Q: The target is an AlpA family transcriptional regulator from Hyphomicrobiales, possibly just one domain: MPDQAHLLRLPVVLARTGLSRSQLYRLVAAGRFPRPVGLGGTAAKAWSSAAVSEWIRDQLQSAESARL

The starting binder is a nanobody, numbered sequentially along its chain: EVQLVESGGGLVQPGGSLRLSCAASGFTSSHYEMAWFRQAPGKEREFVAESESVDNIEYGASVVGRFTMSRDDSKNTVYLQMNSLRAEDTAVYYCAAWILDSSNRWNLYWGQGTLVTVSS

Structure prediction before any mutation:
């Protein structure tokens, strides 16, 4: 079965996507990368693993389409 | 409407110091994080410093030991104390803020920037 969504902190997101912090921040501001969610009862922020994986898949699909 | 206003930029000689400020307004959330980035002409925007919490501040490798970030929560303002400035520190410095909204989502906002020029 596919993995279920879980929450990722910023260092893991950067490692998985290959983005720099500044690239990730600019993409979020442009609406082109998932926004993080709040961790209830704290000031921490995190990203859905499913949303990050979907973004990665979309980037790979776009690269495939661009070669046409 | 969320606004971030940077100030304190200017012209300074190498080895000098400047203190930048970023005042944030237009939000009611007590959950926010502030950061500094910079962009030199023709280069990509570079991470400078970020306060994830009052006790957790991270610095970019090129500025660690020379720059100090601090915050004043009573004024929703962050500061960047820049010491031992070098020509390569010349850039537009941008404030950024993550602000948690009522839907439990973090939104990112940028200021307009303040120019710092380090020149003999």
């Amino acid at each position: 079965m596919p993995d279920q969504a879980h929450l990722l902190r910023l260092p893991v997101v950067l490692a998985r996507t290959g983005l720099s912090r500044s690239q990730l921040y600019r993409l979020v501001a442009a609406g082109r990368f998932p926004r993080p969610v709040g961790l209830g009862g704290t000031a921490a922020k995190a990203w859905s693993s499913a949303a990050v994986s979907e973004w990665i898949r979309d980037q790979l699909q776009s690269a495939e389409s661009a070669r046409l | 409407e969320v606004q971030l206003v940077e100030s304190g930029g200017g012209l300074v000689q190498p080895g000098g110091s400047l203190r930048l400020s970023c005042a944030a307004s237009g939000f009611t959330s007590s959950h926010y994080e502030m950061a500094w980035f910079r962009q030199a002409p023709g280069k990509e925007r570079e991470f400078v410093a970020e306060s994830e919490s009052v006790d957790n501040i991270e610095y970019g490798a090129s500025v660690v030991g020379r720059f100090t970030m601090s915050r004043d929560d009573s004024k929703n303002t962050v500061y960047l104390q820049m010491n031992s400035l070098r020509a390569e520190d010349t850039a537009v410095y941008y404030c950024a803020a993550w602000i948690l909204d009522s839907s439990n989502r973090w939104n990112l906002y940028w200021g307009q920037g303040t120019l710092v020029t380090v020149s003999s």

Where do they meet?

A: The nanobody covers a target helix bearing Arg21 and Tyr25, and loops bearing Arg35, Pro36 and Lys45. No binder here has been made or tested; structures and outcomes alike are predictions. Each mutant is built on and compared with the baseline, the best design so far.

Q: Is changing the binder's glutamate 50 to isoleucine a gain, a loss or neutral for binding?

A: A large predicted loss. Glu50, in CDR2, forms a salt bridge with target Arg21 and a hydrogen bond to Tyr25. Isoleucine can form neither, and the mutant cannot be placed reliably on the target.

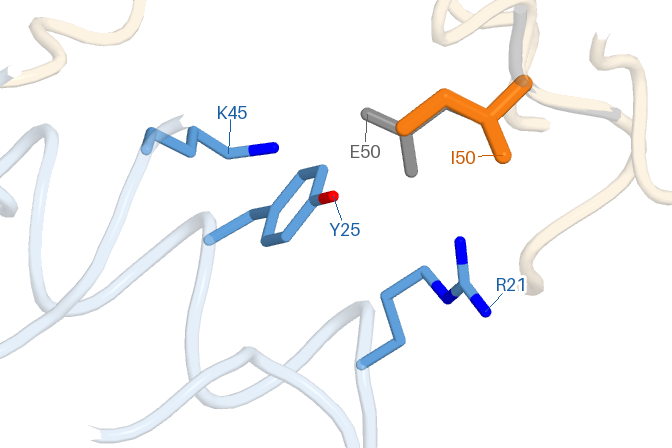
Glutamate 50 (gray) to isoleucine (orange), overlaid on the baseline pose, with target Arg21, Tyr25 and Lys45 (blue). Throughout, dashed lines are the polar contacts of just the one model drawn; the text follows the consensus of the predictions, so the two can differ.

Q: Does glutamate 50 to tyrosine leave the target bound more firmly?

A: No, much less firmly, by prediction. Again no dependable pose emerges. Tyrosine can hydrogen-bond, but it is bulky and lacks the charge that probably suits target Arg21.

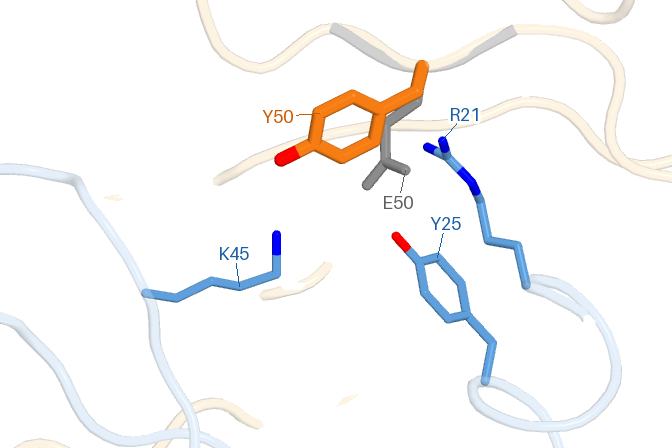
Glutamate 50 to tyrosine, overlaid on the baseline pose, with target Arg21, Tyr25 and Lys45.

Q: How does tryptophan 106 to aspartate stack up against the baseline?

A: Far behind in predicted binding. Trp106, in CDR3, lies against target Pro36, Val37 and Ala43 through Lys45, pairing its backbone with that of Pro36. The mutant's placement is uncertain, but a small charged group presumably cannot replace that broad ring.

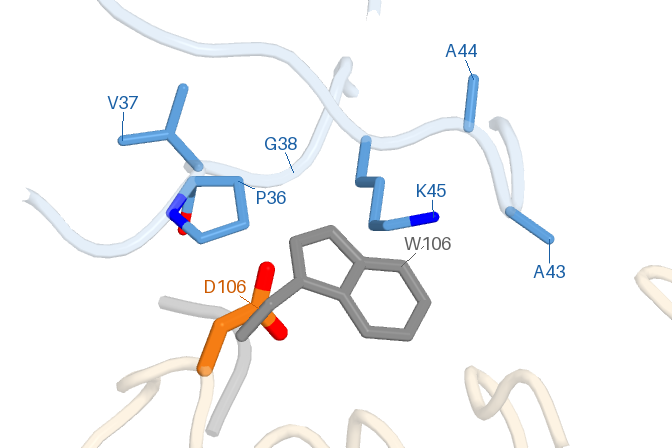
Tryptophan 106 to aspartate, overlaid on the baseline pose, with target Pro36, Val37 and Lys45.

Q: What is the effect of glutamate 33 to alanine?

A: It probably matches the baseline, which stays. This CDR1 position gives up its salt bridge to target Lys45, but binder Glu50 and Glu52 now pair with that lysine and may compensate.

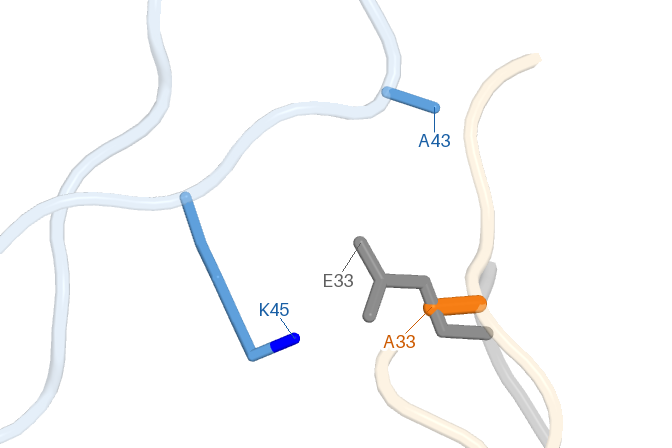
Glutamate 33 to alanine, beside target Ala43 and Lys45.

Q: What does tryptophan 106 to threonine do to complex formation?

A: It is predicted to be strongly disfavoured, with no trustworthy pose. Threonine is uncharged yet fares badly like aspartate, suggesting that the problem is losing the ring's packing against the target loops.

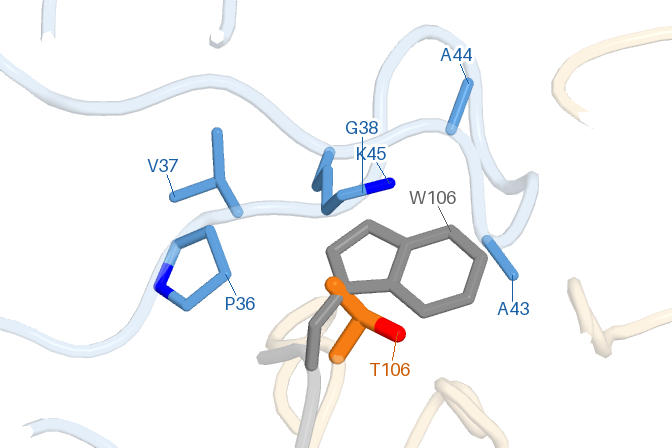
Tryptophan 106 to threonine, with target Pro36, Val37, Ala43 and Lys45.

Q: Is tryptophan 98 to glutamate worth it?

A: Probably not; binding is predicted to fall sharply. Trp98, in CDR3, touches target Tyr25, Val28, Pro36, Lys45 and Trp47, and hydrogen-bonds to Tyr25. The mutant has no reliable placement; a carboxylate likely suits this mostly nonpolar patch poorly.

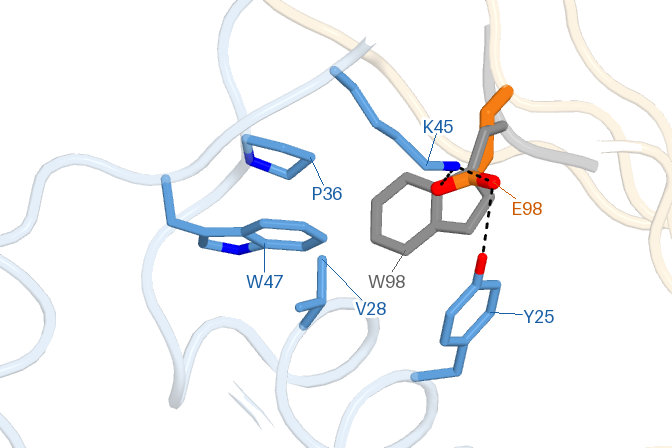
Tryptophan 98 to glutamate, among target Tyr25, Val28, Pro36, Lys45 and Trp47.

Q: Histidine 31 to valine: gain, loss or neutral?

A: A predicted gain, and Val31 joins the baseline. In CDR1, histidine rests on target Ala43 alone, whereas valine also meets Gly41 and Thr42, so its compact shape may fit this loop better. Elsewhere, binder Glu50 pairs with target Lys45, and binder Leu108 and Trp110 gain contact with the helix.

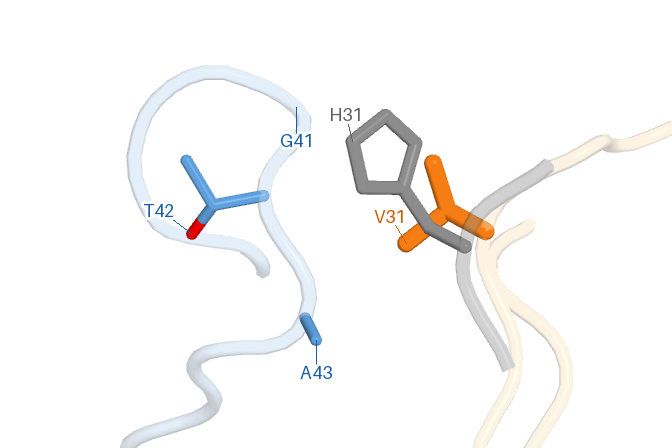
Histidine 31 to valine, beside target Gly41, Thr42 and Ala43.

Q: I'm curious whether tryptophan 98 to phenylalanine holds the target more firmly.

A: No, the predicted hold is far weaker. Phenylalanine keeps most of the packing but loses target Trp47 and the hydrogen bond to Tyr25. Being aromatic is apparently not enough.

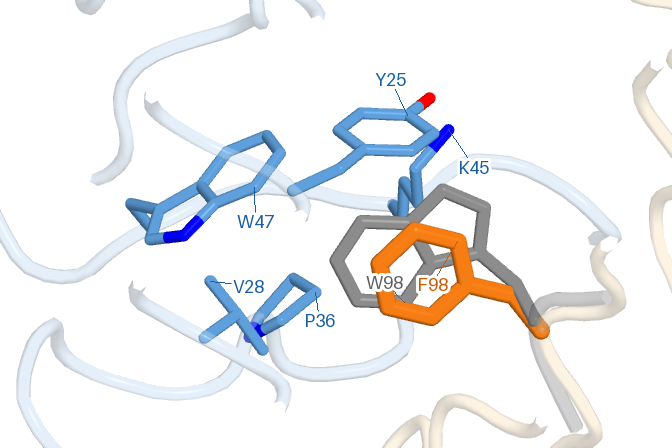
Tryptophan 98 to phenylalanine, among target Tyr25, Val28, Pro36, Lys45 and Trp47.

Q: How does valine 31 to aspartate compare?

A: Far behind the baseline in computed binding. Aspartate keeps target Ala43 but loses Gly41 and Thr42, and binder Trp98 comes off target Trp47. Holding a charge against this uncharged stretch may be costly.

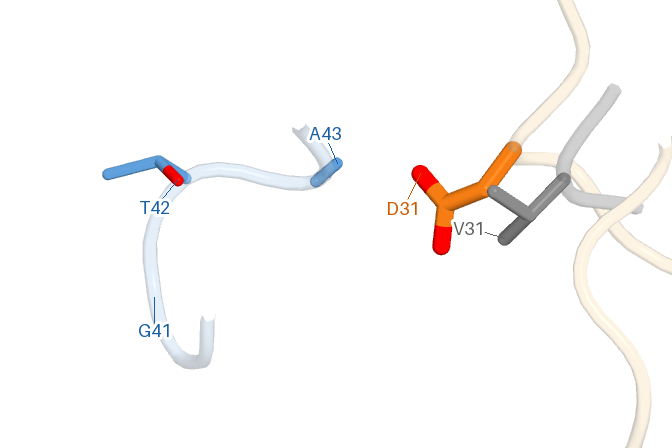
Valine 31 to aspartate, beside target Gly41, Thr42 and Ala43.

Q: Evaluate leucine 100 to phenylalanine.

A: It probably underperforms the baseline. Leu100, in CDR3, only grazes the target. Phenylalanine settles on target Gly38 and Ala43, but binder Trp106 loses its contact with Ala43 and its hydrogen bond to the Ala44 backbone. The new ring may crowd a more valuable one.

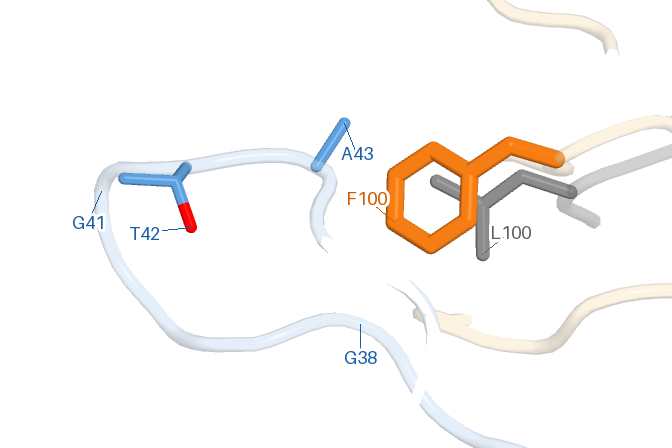
Leucine 100 to phenylalanine, near target Gly38, Gly41, Thr42 and Ala43.

Q: What is the prediction for arginine 105 to tyrosine?

A: Complex formation is predicted to be favoured, and Tyr105 is carried forward. Arg105, in CDR3, puts a positive charge beside target Arg35. Tyrosine keeps the packing against Arg35 and Val37, presumably without the repulsion.

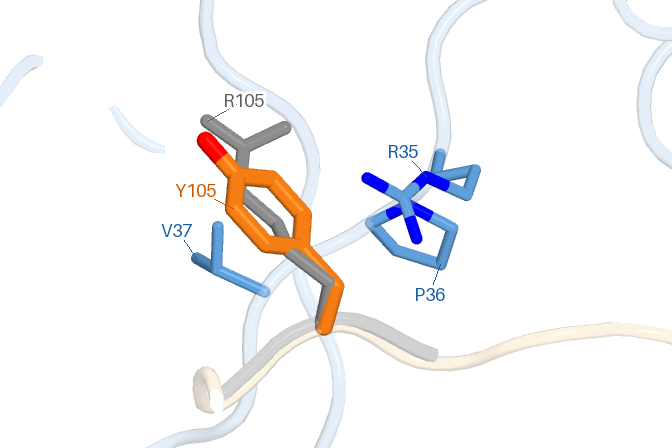
Arginine 105 to tyrosine, beside target Arg35, Pro36 and Val37.

Q: Leucine 100 to asparagine together with leucine 108 to tyrosine: worth it?

A: Probably not; a large drop in binding is expected. Asn100 makes no lasting contact. Tyr108, also in CDR3, keeps target Tyr25 but loses Ala29, while binder Glu50 and Trp98 each lose an interaction with Tyr25. Neither substitution can be blamed alone.

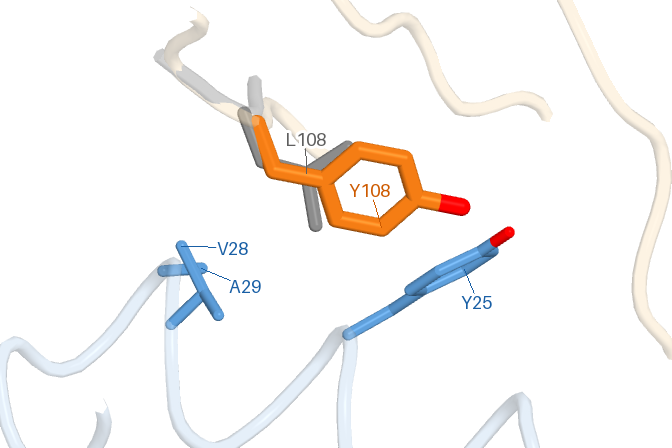
Leucine 108 to tyrosine, beside target Tyr25, Val28 and Ala29.

Q: How would you label isoleucine 99 to valine?

A: A predicted loss. Neither side chain at this CDR3 position touches the target consistently, so the contacts do not explain it.

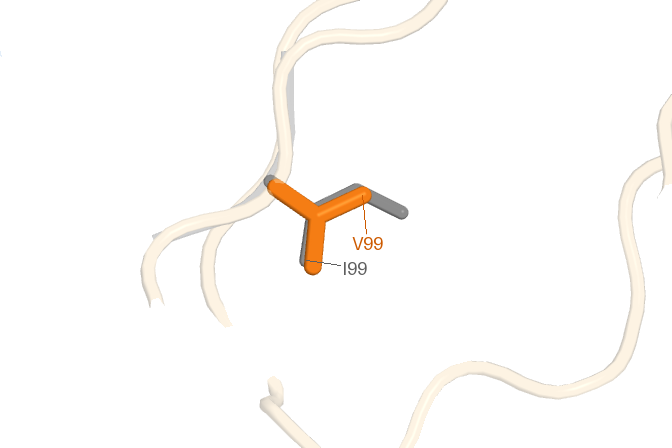
Isoleucine 99 to valine, with no target residue near enough to draw.

Q: Does leucine 108 to phenylalanine bind the target more firmly?

A: No, about as firmly in the prediction, so leucine stays. Phenylalanine keeps target Tyr25 but loses Ala29. Binder Trp98 loses its hydrogen bond to Tyr25 while binder Glu44 gains one to target Gln23, perhaps evening things out.

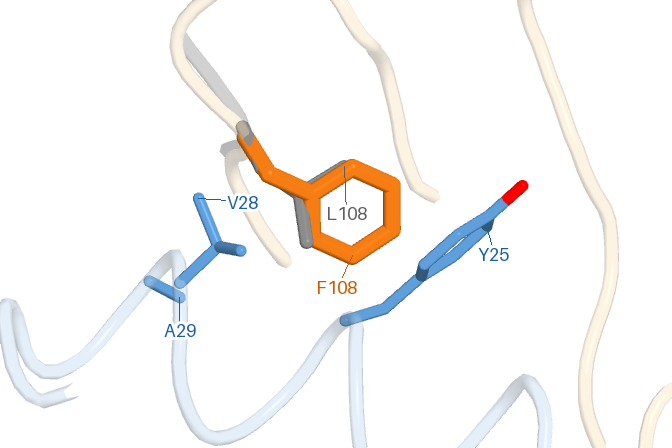
Leucine 108 to phenylalanine, beside target Tyr25, Val28 and Ala29.

Q: Where does glutamate 33 to valine stand against the baseline?

A: Roughly level in modelled binding, and it is not kept. Valine trades the salt bridge with target Lys45 for contact with Ala43, again suggesting that this bridge is dispensable.

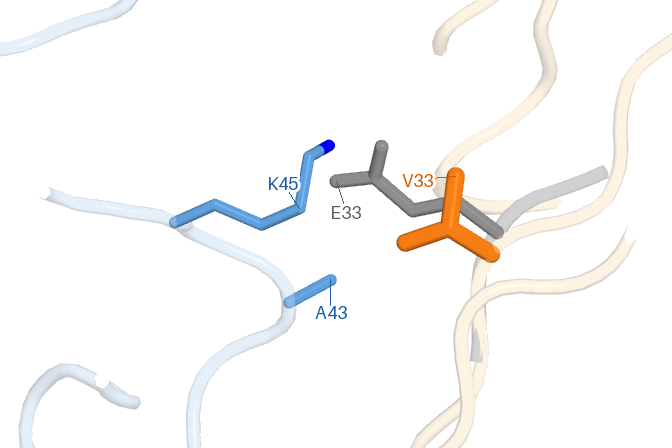
Glutamate 33 to valine, beside target Ala43 and Lys45.

Q: Evaluate tyrosine 105 to glutamate combined with asparagine 107 to aspartate.

A: The pair probably underperforms the baseline. Both acids form salt bridges with target Arg35, where Asn107 had a hydrogen bond, but position 105 loses target Val37 and binder Trp106 loses its hydrogen bond to Ala44. The bridges may not repay those losses, though the two substitutions' effects cannot be separated.

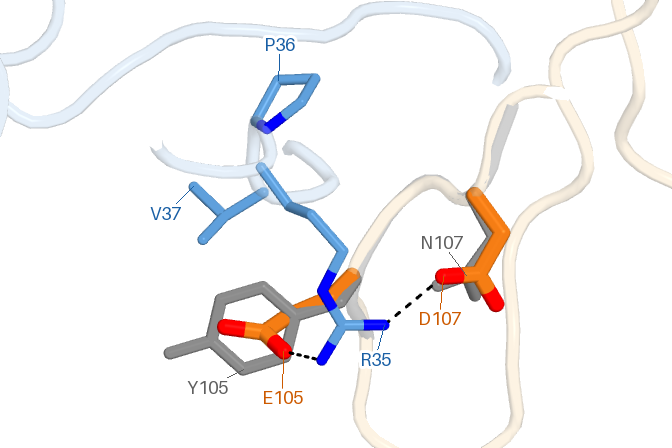
Tyrosine 105 to glutamate and asparagine 107 to aspartate, with target Arg35, Pro36 and Val37.

Q: What do glutamate 33 to aspartate and leucine 108 to methionine do together?

A: They are predicted to favour complex formation, and both enter the baseline. Asp33 keeps the salt bridge to target Lys45. Met108 retains target Tyr25 and Ala29 and adds Val28, perhaps because its flexible chain follows the helix surface. The credit belongs to the pair.

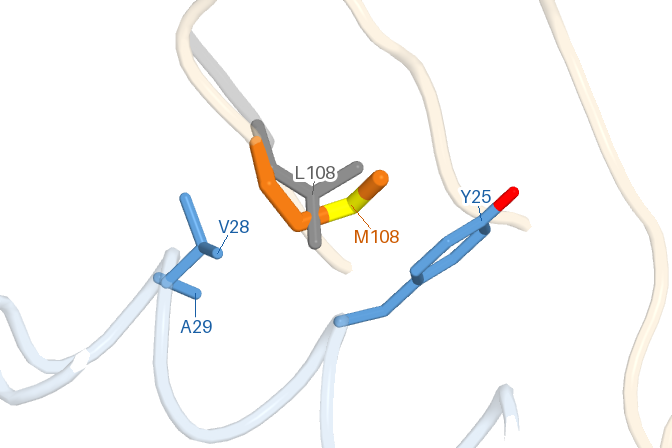
Leucine 108 to methionine, beside target Tyr25, Val28 and Ala29.

Q: Is glutamate 50 to serine worthwhile?

A: Probably not; binding is predicted to fall. Serine only brushes target Arg21 and no longer engages Tyr25. As with isoleucine and tyrosine, the missing carboxylate is the likely cause.

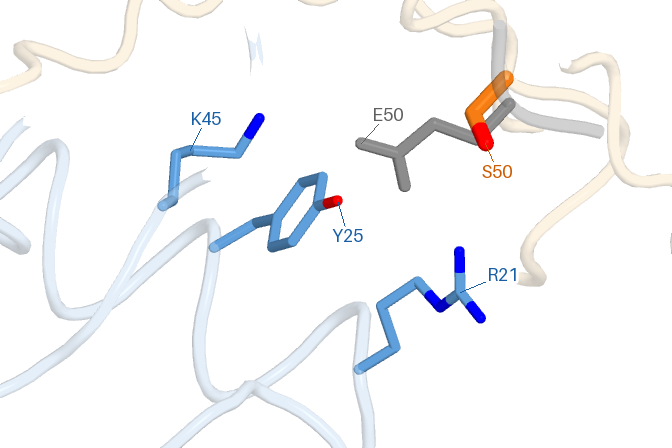
Glutamate 50 to serine, with target Arg21, Tyr25 and Lys45.

Q: Tryptophan 98 to isoleucine: gain, loss or neutral?

A: A large predicted loss. Isoleucine reaches target Tyr25 and Lys45 but gives up Val28, Pro36 and Trp47. It is hydrophobic, but seemingly too small to span the patch.

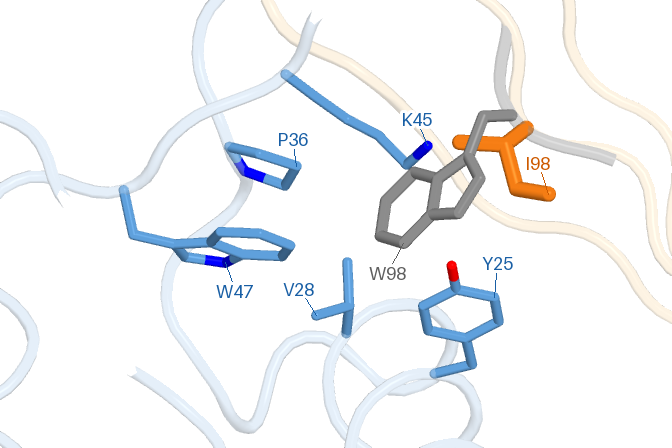
Tryptophan 98 to isoleucine, among target Tyr25, Val28, Pro36, Lys45 and Trp47.

Q: Which design comes out best overall?

A: The one carrying Val31, Asp33, Tyr105 and Met108, predicted to be far better than the start, with a confidently modelled interface: EVQLVESGGGLVQPGGSLRLSCAASGFTSSVYDMAWFRQAPGKEREFVAESESVDNIEYGASVVGRFTMSRDDSKNTVYLQMNSLRAEDTAVYYCAAWILDSSNYWNMYWGQGTLVTVSS

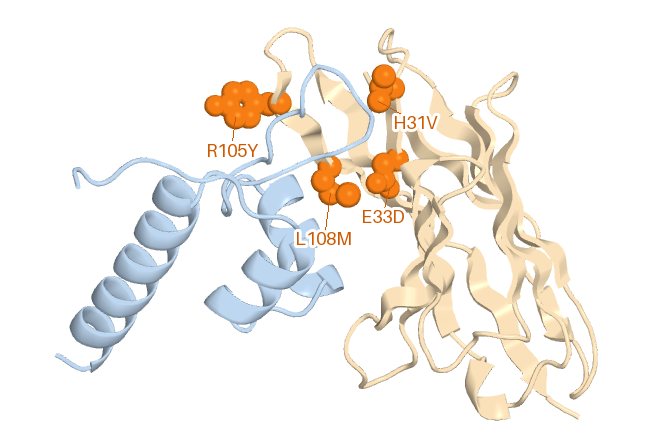
The final complex, with the target pale blue, the binder pale orange and the substituted side chains as orange spheres.

Q: What does this target want from a binder?

A: The predictions favour tryptophan at binder position 98, spanning the target's helix and loops, another at 106 along the loops, and glutamate at 50 facing target Arg21 and Tyr25. Every replacement tried at these positions does worse.

Around them, they favour a compact nonpolar valine at 31 and an uncharged ring at 105 beside target Arg35. Methionine at 108 is favoured together with aspartate at 33, although 33 also tolerates alanine or valine. They argue against aspartate at 31, phenylalanine at 100, shortening Ile99, combining Asn100 with Tyr108, and placing acids at both 105 and 107, where new salt bridges come at the expense of packing.